L-ectoine synthase poses a problem of mixed chemistry: the site addressed here sets acidic and basic side chains close together on β-strands, beside small residues that leave the backbone accessible. A charge that complements one target residue may therefore repel its neighbour. All structures and binding effects described here are computational estimates that only experiment could confirm.

Target sequence: MIVKSLEDIQGTEDHQKGETWESRRFVLNKDNVGFSLNDTIIKAGTESYFWYKNHIEAVYCIEGEGEVEKKDTGEVWQLKPGTMYLLNDNDKHYLRAKTQMRMVCVFNPALVGTETHDEDGVYPLLAE

Starting design, a 69-residue helical minibinder: SDEELAKMNDAQLVEVFKALAARIEQRMADGHPLTEAGSVAMLSVPFNVKDHDIREALYEKVREIKRRQ

Here is the predicted structure of the unmutated complex.
Amino acid sequence: MIVKSLEDIQGTEDHQKGETWESRRFVLNKDNVGFSLNDTIIKAGTESYFWYKNHIEAVYCIEGEGEVEKKDTGEVWQLKPGTMYLLNDNDKHYLRAKTQMRMVCVFNPALVGTETHDEDGVYPLLAE
Amino acid sequence: SDEELAKMNDAQLVEVFKALAARIEQRMADGHPLTEAGSVAMLSVPFNVKDHDIREALYEKVREIKRRQ
Repeated sequence: MIVKSLEDIQGTEDHQKGETWESRRFVLNKDNVGFSLNDTIIKAGTESYFWYKNHIEAVYCIEGEGEVEKKDTGEVWQLKPGTMYLLNDNDKHYLRAKTQMRMVCVFNPALVGTETHDEDGVYPLLAE
Repeated sequence: SDEELAKMNDAQLVEVFKALAARIEQRMADGHPLTEAGSVAMLSVPFNVKDHDIREALYEKVREIKRRQ
């Protein structure tokens, strides 16, 4: 049984930061439970492009507002607290933050934290 | 404001965006970096645009401005 708080993670290697985001990583590949669980903050006024070729992601918005756009179709959904989206078909998508957003993210299989982008637009949570 | 933008049609939104982008570009040329408020303002316009091609063009312009930083 593992219990962690944000205070336990603050200032450790499990708190990762980029230019436009912060990730507080509660459950990781090293825990060997088949999924990862992150508390992620996205800065206001940002747009990120994501394509997770090897993972399914569920994202639950708990603070802030923004939108997600499916790149292939141009379909757009508004995100607000209580909204979830599931990337179950390796969906290429944009995430745009109207305000600062806070989101709970679940990945299956778990992220290892070394995922990289390529020239075709594959970006981990780090990309803009 | 968000209320004002929500009432505008796509042509009006394009004009608002052009004016905003020109002002931000001029500030950057004068040595003032793009702020978070400026980034929020620029994204707020295409959020309200209905035509997909127009939305994409505005988002691409935002990306171009951010790359100059």

Binder helix 3 lies against target Ala44, Gly45 and Thr46 and reaches Lys98, while helix 4 faces target Glu47, Glu67 and Glu69. Both meet target Arg96. Each mutant is made from the current lead, initially the starting design, and compared with it.

The first mutant combines D2N and F47M. Binder Asp2, in helix 1, has no stable target contact, and Phe47, in helix 3, rests against target Glu67, Arg96 and Lys98. The predicted effect is positive, and both edits are carried forward. Asn2 only grazes Lys98, while Met47 keeps the ring's partners. Flexible methionine may fit better among these long, charged side chains.

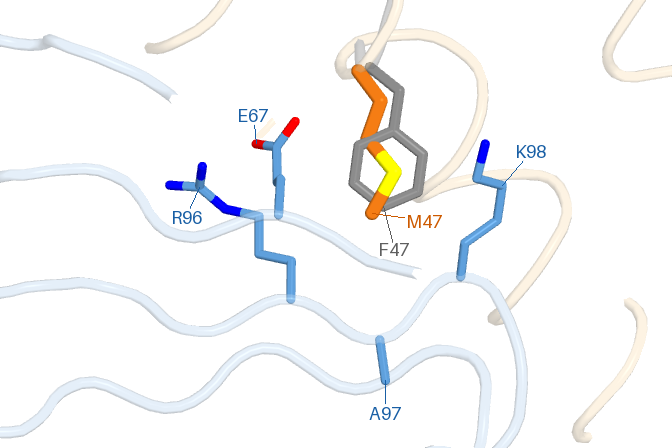
F47M beside target Glu67, Arg96 and Lys98, with the old side chain gray, the new one orange and target residues blue. Here and below, any dashes link polar atoms that lie close in one sampled model; the text follows the consensus of the predictions, so the two can differ.

S39R replaces a helix 3 serine that sits against target Gly45. This has a negative predicted effect and is dropped. Arg39 keeps that contact and hydrogen-bonds to the backbone of target Ala44, perhaps too little return for immobilizing a long side chain.

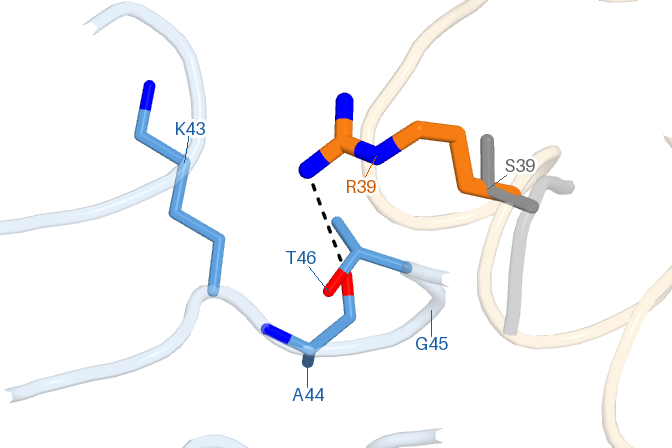
S39R beside target Ala44, Gly45 and Thr46.

N2D restores aspartate where binder Asn2 brushes target Lys98. The predicted effect is slightly positive, and the current lead now differs from the start only by F47M, which isolates methionine as the source of the earlier gain. Asp2 forms a salt bridge with Lys98, a plausible benefit, although its absence from the starting model suggests a loose pairing.

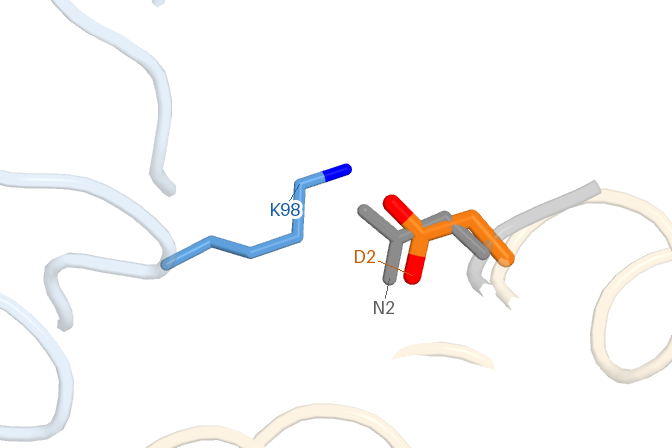
N2D with target Lys98.

The next mutant pairs L43F with E56S. Binder Leu43, in helix 3, covers target Gly45 and Thr46, and Glu56, in helix 4, lies near the like-charged target Glu69. Together the edits have a negative predicted effect, and neither is kept. Phe43 additionally reaches target Glu47, Arg96 and Ala127, Ser56 makes no lasting contact, and binder Lys66 loses its hydrogen bond to the Gly45 backbone. That loss may contribute, but the edits cannot be judged separately.

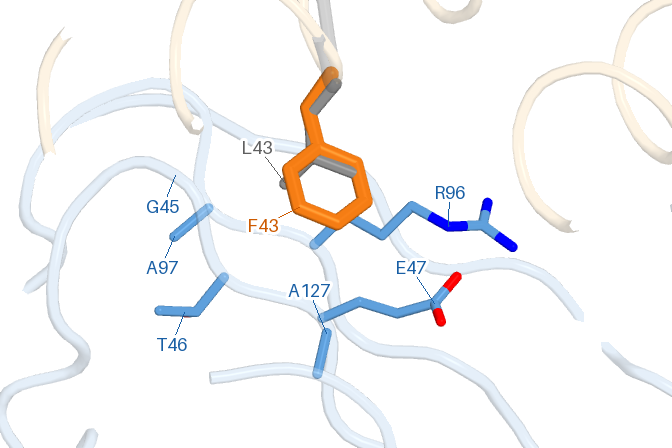
L43F among target Gly45, Thr46, Glu47, Arg96 and Ala127.

R63H alters a helix 4 arginine that forms a salt bridge with target Glu47, touches Tyr94 and lies near Arg96. The predicted effect is strongly negative, so arginine stays. His63 still touches and hydrogen-bonds to Glu47, while binder His52 loses contact with target Gly74. A shorter, mostly neutral histidine probably cannot replace the charge pairing.

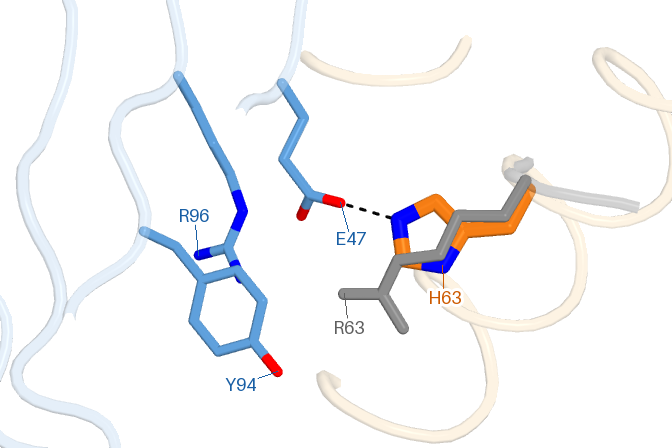
R63H with target Glu47, Tyr94 and Arg96.

L43F is then combined with P46I, also in helix 3. Leu43 contacts target Gly45 and Thr46, whereas binder Pro46 has no steady partner on the target. The predicted effect is essentially neutral, and the current lead is unchanged. Phe43 adds target Glu47 and Arg96 to its contacts, and Ile46 stays off the interface, so wider coverage brings no evident net benefit.

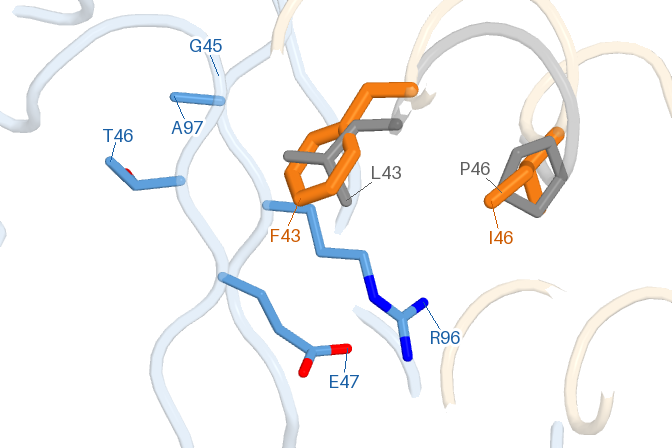
L43F and P46I, shown with target Gly45, Thr46, Glu47 and Arg96.

Another mutant carries V14A, V16T, S39R and L43F. Both valines, in helix 2, lack stable target contacts; Ser39 touches target Gly45, and Leu43 touches Gly45 and Thr46. A large negative effect is predicted, and the set is discarded. Arg39 hydrogen-bonds to the backbone of target Ala44 and Gly45, Phe43 extends to Glu47 and Arg96, and binder Lys66 loses its bond to Gly45. These contacts do not explain the size of the drop; the valine edits might disturb the binder's own packing.

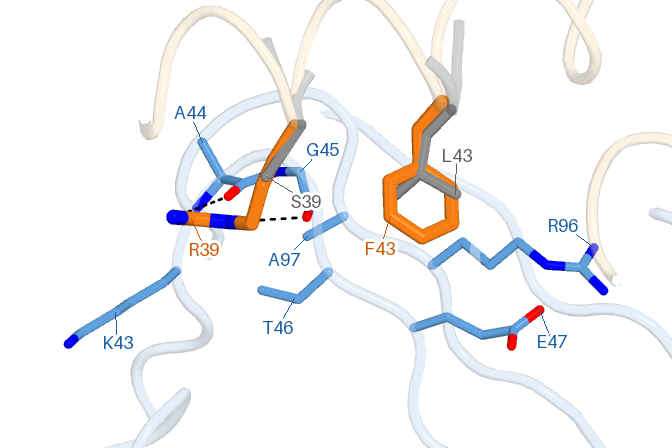
L43F and S39R near target Ala44, Gly45, Thr46, Glu47 and Arg96.

S39R with E56S changes the serine on target Gly45 and the glutamate near target Glu69. The predicted effect is negative, leaving the current lead in place. Arg39 again bonds to the target Ala44 backbone, and Ser56 has no consistent partner. Removing the like-charge pairing apparently fails to offset the arginine's cost.

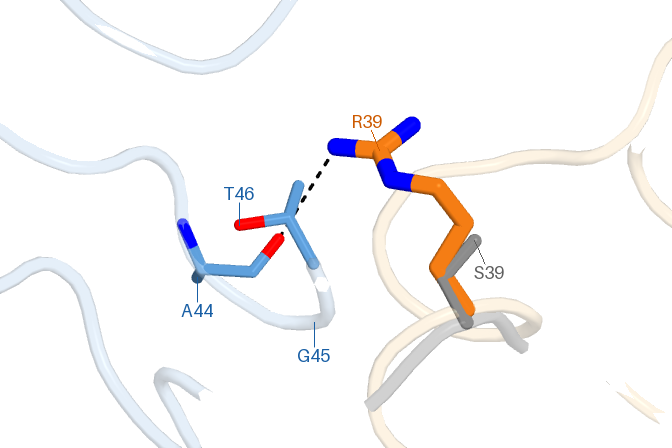
S39R next to target Ala44, Gly45 and Thr46.

V40M and R63Q replace a helix 3 valine resting on target Ala44 and the arginine paired with target Glu47. The mutant is rejected with a strongly negative predicted effect. It cannot be placed reliably on the target, so its contacts are unknown. Loss of the salt bridge is a likely cause, though the larger methionine may contribute.

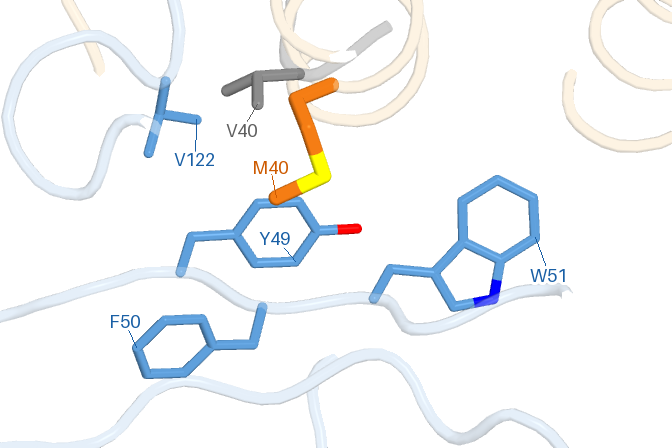
V40M, with the old binder overlaid on the new pose, and target Tyr49, Phe50, Trp51 and Val122.

R63Y puts an aromatic ring where arginine meets target Glu47 and Tyr94. Here too the predicted effect is strongly negative, and the edit is dropped. No dependable binding geometry emerges. Tyrosine, like histidine and glutamine, can hydrogen-bond, which suggests that arginine's charge and reach are what matter.

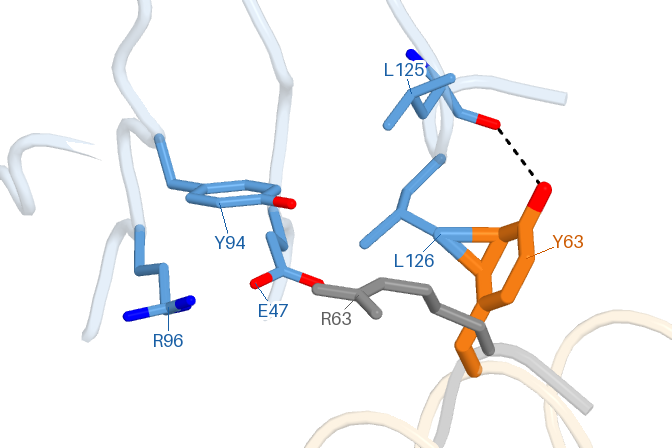
R63Y with target Glu47, Tyr94 and Arg96.

E36W and S44W introduce tryptophans into helix 3, where Glu36 leans on target Ala44 and Ser44 skims target Lys98. Their joint predicted effect is strongly negative, and neither is retained. The binder's position becomes uncertain, possibly because one or both rings are too bulky.

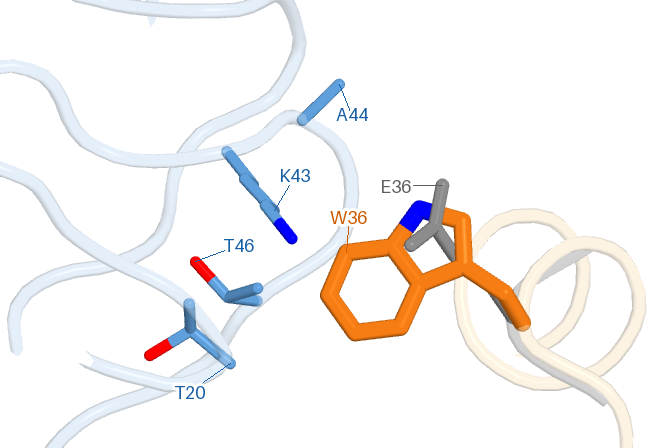
E36W, with the old binder overlaid on the new pose, and target Thr20, Lys43, Ala44 and Thr46.

S39Y exchanges the serine against target Gly45 for tyrosine. The prediction is a large negative effect, so serine remains. The model settles on no trustworthy arrangement; a rigid ring may not fit so near the target backbone.

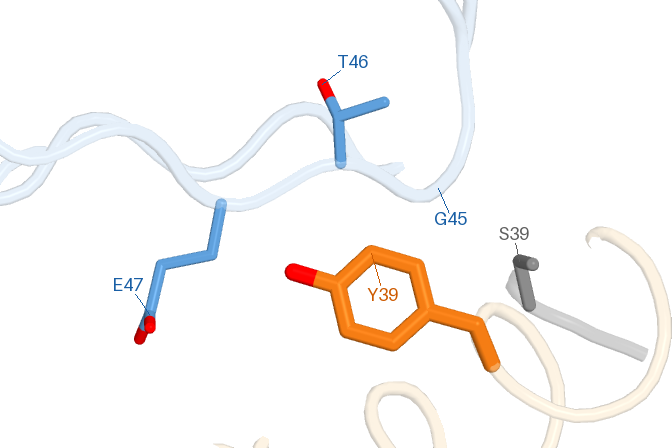
S39Y with target Gly45, Thr46 and Glu47.

V16L, Q26K, S44D and E56Q come together. Val16 and Gln26, in helix 2, make no regular target contact, Ser44 lightly touches target Lys98, and Glu56 lies near target Glu69. The predicted effect is negative, and none is adopted. Asp44 gains a salt bridge with Lys98 and Gln56 a hydrogen bond to Glu69, while Leu16 and Lys26 remain unengaged. These seemingly favorable contacts leave the result unexplained.

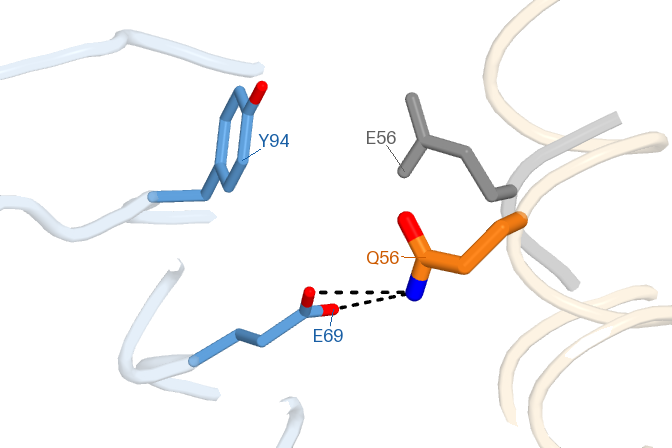
E56Q with target Glu69 and Tyr94.

A further mutant joins V14A, S39R, L43F and P46I. Of the old residues, only Ser39 and Leu43 steadily touch the target, together covering Gly45 and Thr46. A slightly positive predicted effect makes this the current lead. Arg39 hydrogen-bonds to the Gly45 backbone and lies against target Leu126 and Glu128, while Phe43 adds Arg96 and Leu126. Binder Val62, Arg63 and Arg55 gain contacts with target Leu126, Leu125 and Val76, respectively, and binder Lys66 trades its backbone bond at Gly45 for one at Glu128. Engaging the target's C-terminal leucines may repay the larger side chains, but no single edit can be credited.

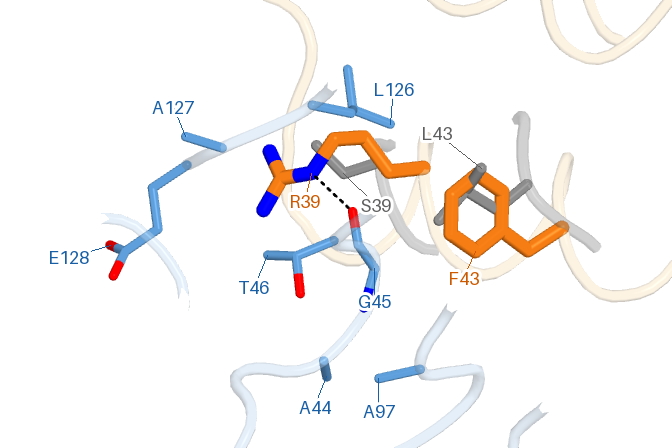
L43F and S39R with target Gly45, Thr46, Leu126 and Glu128.

R39W, R55V, Y59R and R63M span helices 3 and 4. Binder Arg39 contacts target Gly45, Leu126 and Glu128; Arg55 forms salt bridges with target Glu67 and Glu69; Tyr59 hydrogen-bonds to Glu67 and rests on target Arg96; and Arg63 pairs with target Glu47. The predicted effect is strongly negative, and the current lead stands. No credible docked position is found, plausibly because the arginines facing the target's glutamates are removed together.

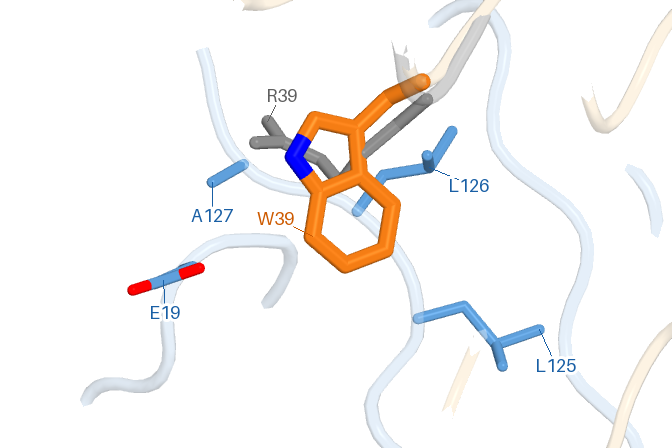
R39W, with the old binder overlaid on the new pose, and target Glu19, Leu125, Leu126 and Ala127.

The best design overall carries V14A, S39R, L43F, P46I and F47M. It is predicted to be far better than the start, with moderate confidence in its modelled interface.

Final sequence: SDEELAKMNDAQLAEVFKALAARIEQRMADGHPLTEAGRVAMFSVIMNVKDHDIREALYEKVREIKRRQ

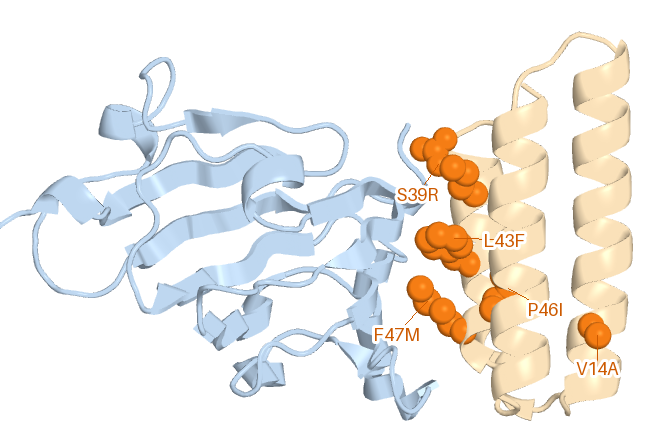
The final complex, with the target pale blue, the binder pale orange and side chains that differ from the start as orange spheres.

The predictions favor a helix 4 that complements the target's acids: Arg63 for Glu47, Arg55 for Glu67 and Glu69, and Tyr59 between Glu67 and Arg96. Support is strongest for Arg63, the only one of these edited alone. On helix 3 they favor flexible methionine at position 47, with Glu36 and Val40 retained against target Ala44, while an acid at binder position 2 offers a small benefit near target Lys98. Binder Arg39 and Phe43 are favored only in the combination with Ala14 and Ile46, where they join Val62 and Lys66 around target Leu126. The predictions argue against neutral residues at binder position 63, an aromatic ring at 39, paired tryptophans at 36 and 44, and assuming that an added contact is an improvement.